A nanobody against the ribosomal processing protease Prp

The target was the cysteine protease Prp from Bacillota, possibly just one domain of it: MIDIKVERRRKEFVITITGHAQYAEPGKDIVCSAISALFENLIQSIEELTGACIYHDQTEGWHQIYGNHAEDDAILLVESFRLGCMSIASAYPDHVQCAYMKKG

The starting binder was a 124-residue nanobody: QVQLQESGGGLVQAGGSLRLSCAASGRTISDLDMGWFRQAPGKEREFVATVTAFGGMAVYADFVKGRFTLSRDNAKNMVYLQMNSLKPEDTAVYYCGALDPGEHIKLSRNYDYWGQGTQVTVSS

The predicted pose of the binder on its target:
Amino acid sequence: MIDIKVERRRKEFVITITGHAQYAEPGKDIVCSAISALFENLIQSIEELTGACIYHDQTEGWHQIYGNHAEDDAILLVESFRLGCMSIASAYPDHVQCAYMKKG
Amino acid sequence: QVQLQESGGGLVQAGGSLRLSCAASGRTISDLDMGWFRQAPGKEREFVATVTAFGGMAVYADFVKGRFTLSRDNAKNMVYLQMNSLKPEDTAVYYCGALDPGEHIKLSRNYDYWGQGTQVTVSS
Repeated sequence: MIDIKVERRRKEFVITITGHAQYAEPGKDIVCSAISALFENLIQSIEELTGACIYHDQTEGWHQIYGNHAEDDAILLVESFRLGCMSIASAYPDHVQCAYMKKG
Repeated sequence: QVQLQESGGGLVQAGGSLRLSCAASGRTISDLDMGWFRQAPGKEREFVATVTAFGGMAVYADFVKGRFTLSRDNAKNMVYLQMNSLKPEDTAVYYCGALDPGEHIKLSRNYDYWGQGTQVTVSS
């Protein structure tokens, strides 16, 4: 199962992605590919279209990004990512879950 | 305002390890990005590592290459830099810095509070 957690406060956000979808074998897992595409698009969009700063940390089966200096444009992209992930989680509830937490 | 005091520097042989500590007072560090920078003789102060207040992410300079580990202990108001596999090139004065969140964490000019530094010397 992929676990996606989106946390926000003020002009900061943290996105944590852990686990594997285990929907199909590696290289043929459309669920993993869908989540990866949304995540890569989010990173590229924030970097190219906004003034926010993002920082990455990654180990086996675990990805995290921290963003700051996030104005309304970056926040909208994070919300768009969250909505996409929620849609995939609804379609594949045994393989993806997504949680959202706004702190202040 | 926050006061920062580094400790744990010293002389060590190449390949050795040191653990730097940064004690903070006057304000809890739980709401601050806490970082380490270093300055070698004749060079500018350079980014080493920062741990964020929100999310607790440790961000490292490329030259660290997995050799250093940054951690914070909010209960003790302390930040630690574990330095392993030290090289002569790591010789510098190491400074602890604190930054109110929302600014670029790798830029020394954004850090408002600094310690006095601790010398790290790595012999060959």

Residues are numbered sequentially along each chain, not by an antibody scheme. The site lay mostly on target strands, around E7 to R9, E12 to V14, C53, Y55 to D57, Q64 to Y66 and N68, with the loop residues H69 and K103 alongside. The nanobody met it with CDR2 and CDR3. In CDR2, F54 covered the target's E7 to R9 and E12 to V14, M57 lay across its Y55 to D57 and Q64 to Y66, T52 rested on its Y66, and V59 on its Y55. In CDR3, the backbone of E103 hydrogen-bonded to the target's N68, while H104, I105 and K106 gathered around the target's Y55.

All structures and binding outcomes here came from a model's predictions, and none was measured in an assay. Each variant was built on, and compared with, the best design so far, called the reference.

F54L, in CDR2, came out about level with the reference in the prediction. The phenylalanine had reached from the target's E12, F13 and V14 across to E7, R8 and R9, whereas leucine kept only the E12 to V14 side. A fairly large hydrophobic group on that patch was apparently enough, even without a ring. With nothing gained, F54 stayed.

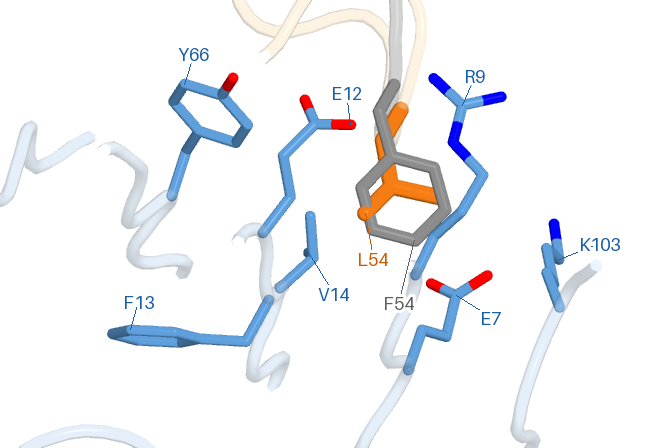
F54L beside the target's E7, R9, E12, F13 and V14, with the old side chain in gray, the new one in orange and target residues in blue. These views use one predicted model apiece and draw its polar contacts as dashes; the discussion ignores those that don't recur across predictions.

M57W, also in CDR2, came out behind. Methionine had fitted along the target's Y55 to D57 and Q64 to Y66, but with tryptophan the model could not place the nanobody with confidence. A slim, flexible chain can follow an uneven strand surface, which a broad, rigid indole probably could not do here.

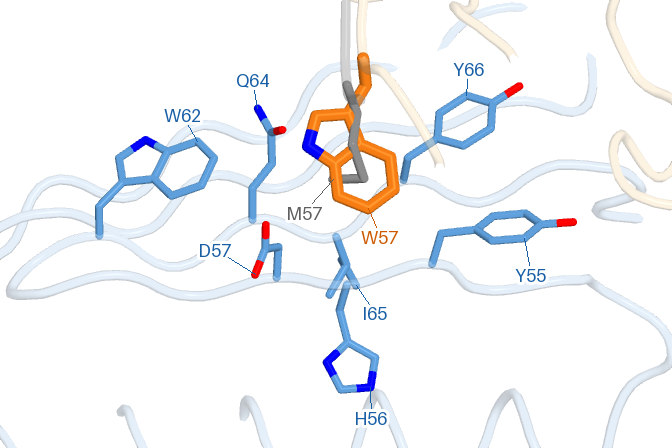
M57W with the target's Y55, H56, D57, Q64, I65 and Y66.

P101R, in CDR3, left the prediction essentially unchanged. The proline had only grazed the target's R9 and E12, and the arginine found no lasting partner. Elsewhere, the binder's D31 gained a salt bridge to the target's R9, and its G102 and E103 gained hydrogen bonds to the target's H69. The contacts do not explain why these additions brought no advantage, and the mutation was not kept.

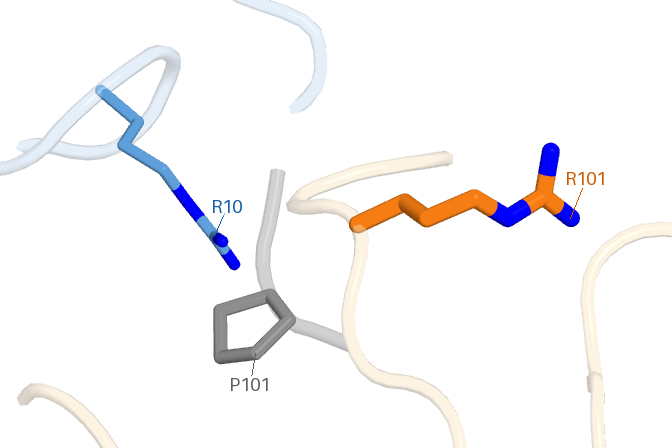
P101R with the target's R10, the old binder laid onto the new pose.

With G55V, the nanobody came out behind the reference. This CDR2 glycine had sat at the edge of contact with the target's V14 and Q64, and the valine variant had no reliable binding pose. Glycine takes little room and permits backbone angles that a β-branched residue resists, so either crowding or a distorted loop could have been responsible.

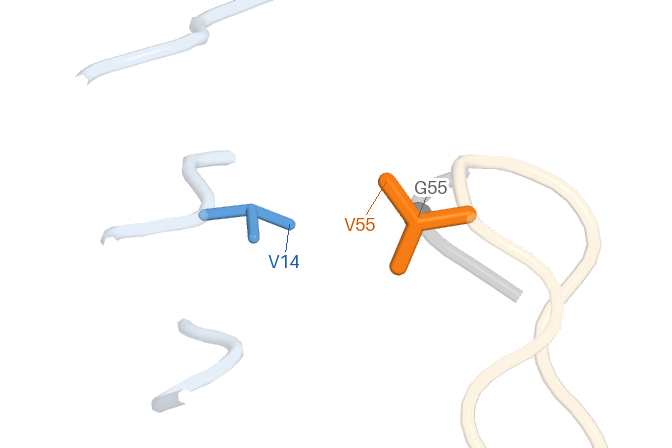
G55V next to the target's V14.

G102Y, in CDR3, came out far behind. The glycine had lain close to the target's N68 and H69 while making little contact, and with tyrosine the model found no convincing arrangement of the complex. A sparse contact need not mean spare room: the loop may have depended on glycine to pass so near the target.

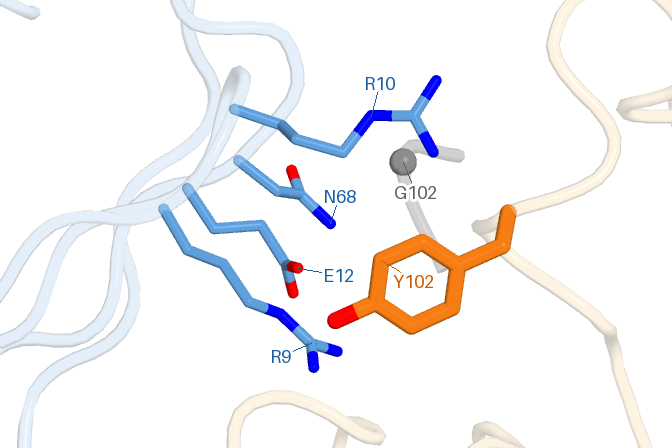
G102Y laid onto the earlier design's pose, with the target's R9, R10, E12 and N68.

The neighbouring mutation, E103Q, finished neither ahead nor behind. Glutamate and glutamine made the same hydrogen bond to the target's N68 through the binder's backbone. Such a bond does not require a charged side chain, which probably explains why removing the charge mattered so little. The reference kept E103.

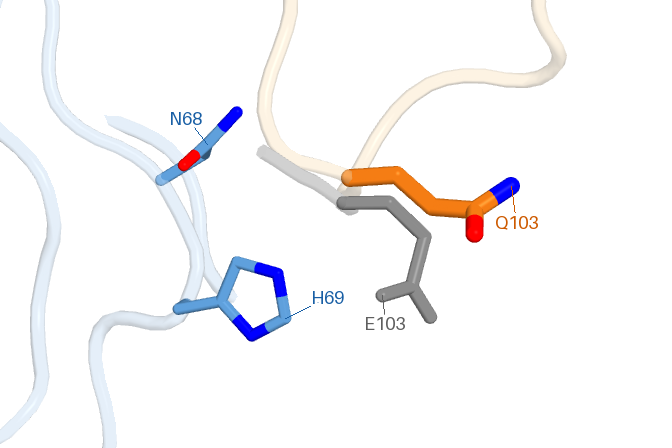
E103Q with the target's N68 and H69.

T52I, in CDR2, came out ahead in the prediction and became the new reference. Both residues lay against the target's Y66. Isoleucine keeps the β-branched shape of threonine but replaces its hydroxyl with hydrocarbon, which plausibly made a better surface for the tyrosine ring. The gain came even though the binder's K106 lost its contact with the target's Y55.

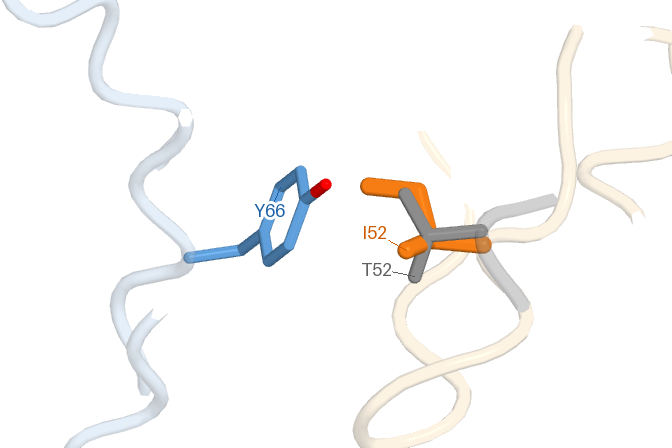
T52I against the target's Y66.

On this new background, F54V came out far behind. The binder's phenylalanine had by then been touching the target's Y66 as well as E7 to R9 and E12 to V14, and valine left the complex without a dependable pose. Since leucine had been tolerated earlier, hydrophobicity alone did not seem sufficient. Valine was probably too short to reach the strand surface.

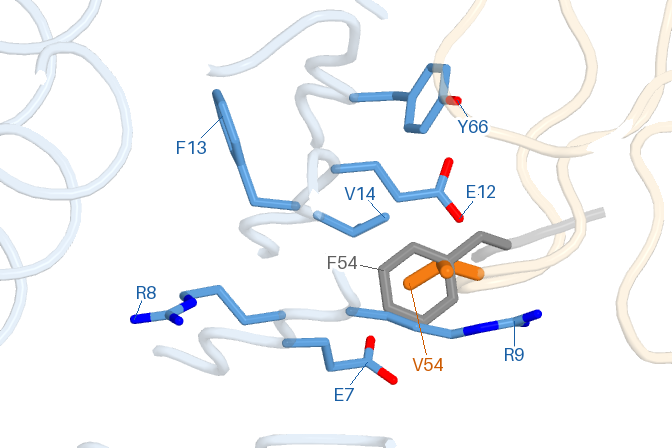
F54V with the target's E7 to R9, E12 to V14 and Y66.

D33M, in CDR1, put the nanobody far behind the reference. The aspartate had only brushed the target's Y66, yet with methionine the model could no longer dock the binder confidently. So slight a contact does not account for the loss. The longer side chain may have crowded the interface, or the aspartate may have helped organize the binder's own loops.

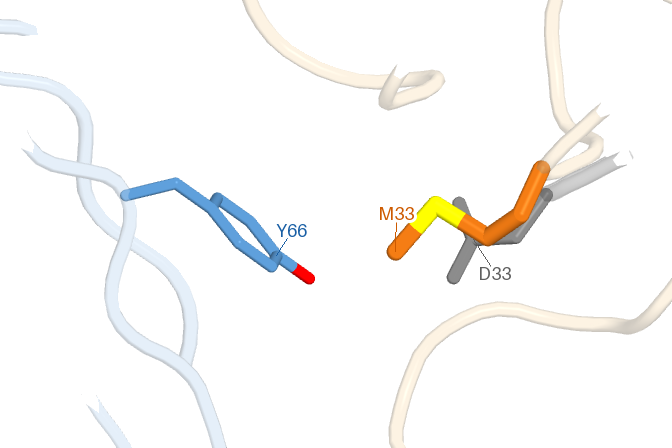
D33M near the target's Y66.

M57F came out behind. Phenylalanine kept the target's Q64 to Y66 and added V14, but gave up methionine's contacts with Y55, H56 and D57. The binder's F54 also left the target's Y66, while its I105 gained a backbone hydrogen bond and its K106 a packing contact, both with the target's Y55. The ring seemed to favor one side of a patch that methionine had spanned, and the CDR3 gains did not compensate.

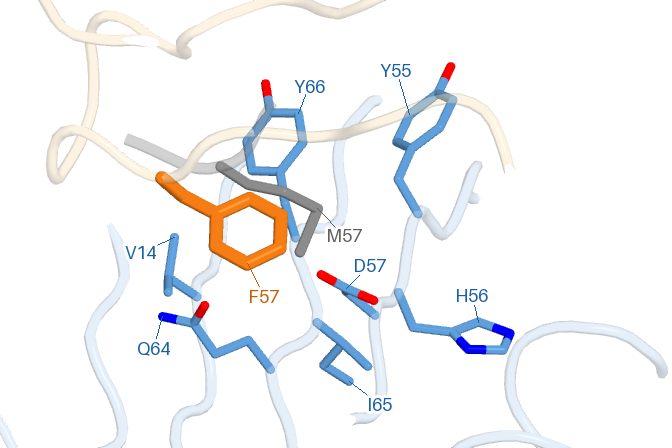
M57F with the target's V14, Y55 to D57 and Q64 to Y66.

G102P also came out behind in the prediction. In the reference, the binder's glycine made a backbone hydrogen bond to the target's H69. Proline lost that bond and leaned on the target's E12 and N68 instead. It has no amide hydrogen and a tightly restricted backbone, so, like tyrosine, it probably could not reproduce the close approach that glycine allowed.

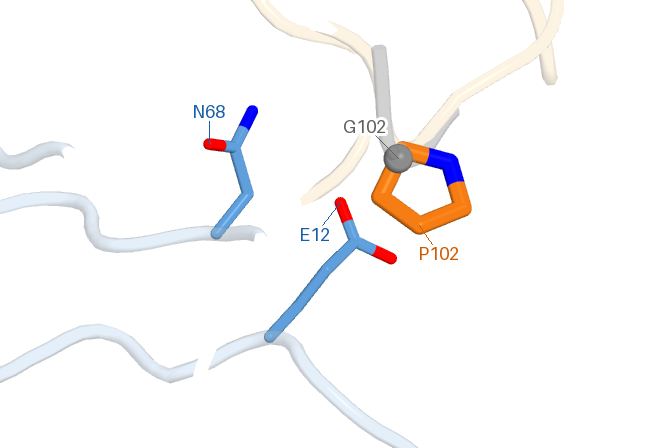
G102P with the target's E12 and N68.

D33F came out far behind. An aromatic ring might have turned the aspartate's glancing contact with the target's Y66 into real packing, but no trustworthy pose emerged. Together with methionine, this suggested that the position disliked large hydrophobic residues, though it did not separate the added bulk from the lost charge.

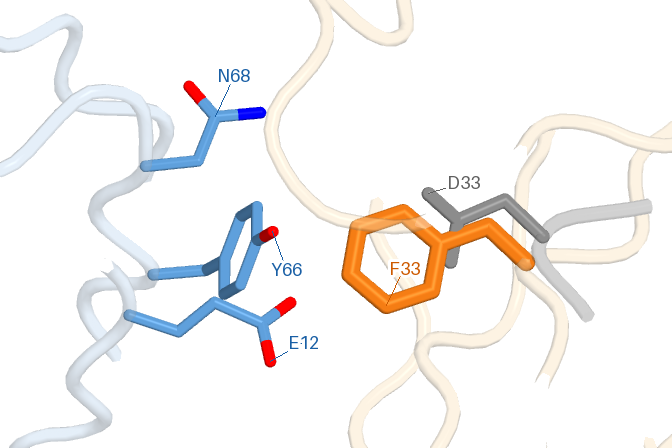
D33F with the target's E12, Y66 and N68.

H104P, in CDR3, came out ahead and was carried forward with T52I as the reference. In the previous reference, the histidine had only skimmed the target's C53, Y55 and H69, whereas proline settled against C53 and H69. Around it, the binder's G102 gained a backbone-to-backbone hydrogen bond with the target's H69, E103 gained a bond to the same histidine, and the I105 backbone bonded to the target's Y55. The compact ring probably both fitted the surface and held the loop in a shape that presented its neighbours well.

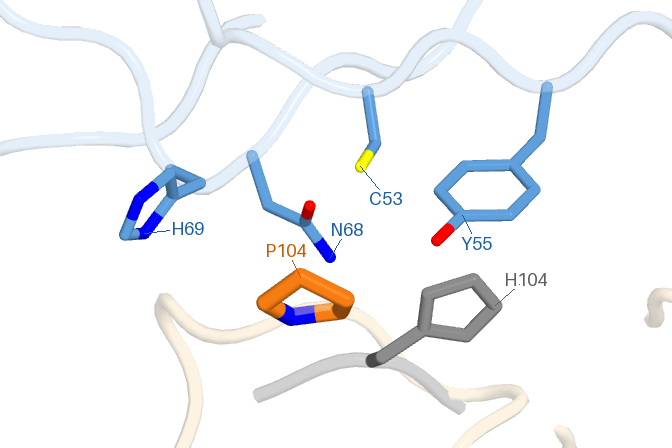
H104P with the target's C53, Y55, N68 and H69.

Tried on the reference carrying P104, M57F again came out behind. Phenylalanine touched the target's V14, D57, Q64 and Y66, but lacked methionine's contacts with Y55, H56 and I65. The binder's F54 once more lost the target's Y66, and its E103 lost the bond to the target's H69. The reshaped CDR3 had apparently not made this spot any more welcoming to a ring.

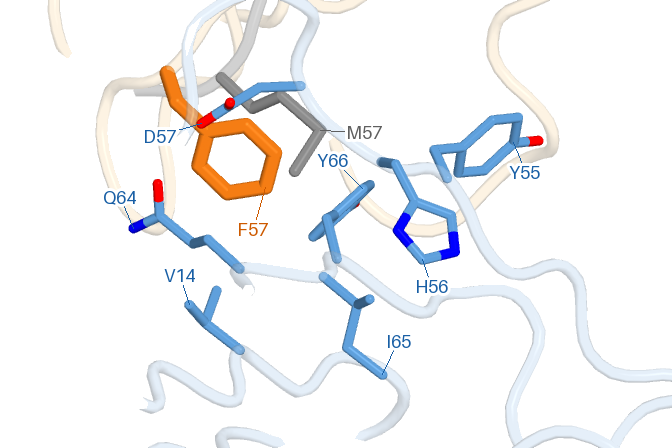
M57F among the target's V14, Y55, H56, D57, Q64, I65 and Y66.

G102P, on the same background, came out far behind. Proline traded glycine's backbone-to-backbone bond with the target's H69 for contact with E12. The bonds from the binder's E103 to the target's H69 and from its I105 to the target's Y55 went too, and relief of a like-charge approach between the binder's D33 and the target's E12 did not make up for them. The penalty was perhaps larger this time because the loop had more hydrogen bonds to lose.

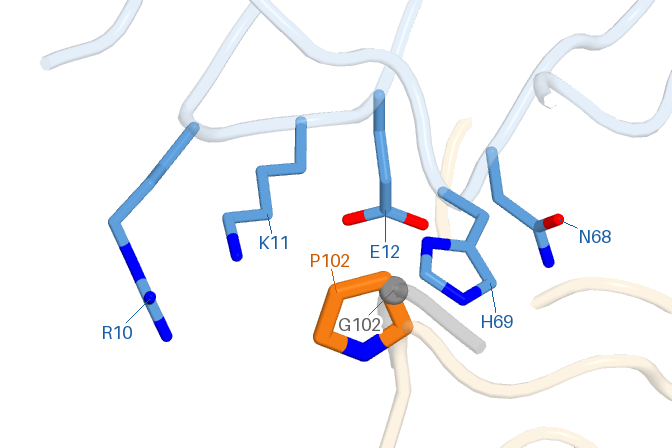
G102P with the target's R10, K11, E12, N68 and H69.

F54G came out far behind in the prediction. Deleting the side chain removed the group that had covered the target's E7 to R9, E12 to V14 and Y66, and the model could not settle on a pose. This agreed with valine and leucine in suggesting that the position needed a side chain with enough reach.

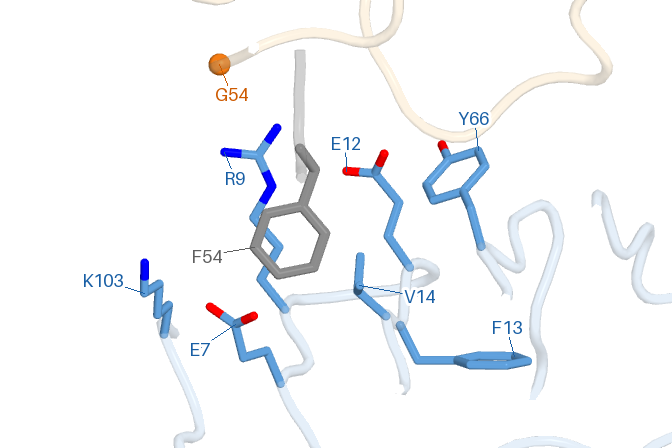
F54G laid onto the earlier design's pose, with the target's E7, R9, E12, F13, V14 and Y66.

The best design was therefore T52I/H104P, which came out far ahead of the starting nanobody in the prediction, with a moderately confident interface. Its sequence was: QVQLQESGGGLVQAGGSLRLSCAASGRTISDLDMGWFRQAPGKEREFVATVIAFGGMAVYADFVKGRFTLSRDNAKNMVYLQMNSLKPEDTAVYYCGALDPGEPIKLSRNYDYWGQGTQVTVSS

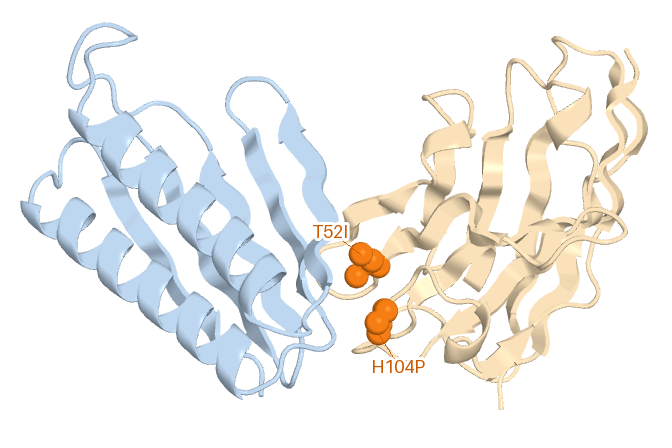
The whole final complex, with the target in pale blue, the binder in pale orange and the side chains that differ from the start as orange spheres.

For this target, the predictions favored hydrophobic CDR2 side chains matched in shape to the strands. Binder position 54 needed a large one on the target's E12 to V14, with phenylalanine or leucine serving and valine or glycine falling well short. Position 57 preferred flexible methionine to an aromatic ring, and position 52 preferred isoleucine to threonine against the target's Y66. In CDR3, the predictions favored glycine at 102 and proline at 104, with the loop hydrogen-bonded to the target's N68, H69 and Y55, largely through its backbone. The binder's V59, I105 and K106 also packed on that tyrosine, but were never varied. Arginine at 101 and glutamine at 103 were tolerated without benefit. The changes to avoid were replacing the binder's G55 or G102 with bulkier or stiffer residues, and putting a large hydrophobic residue at 33, even though its aspartate sat near the like charge of the target's E12.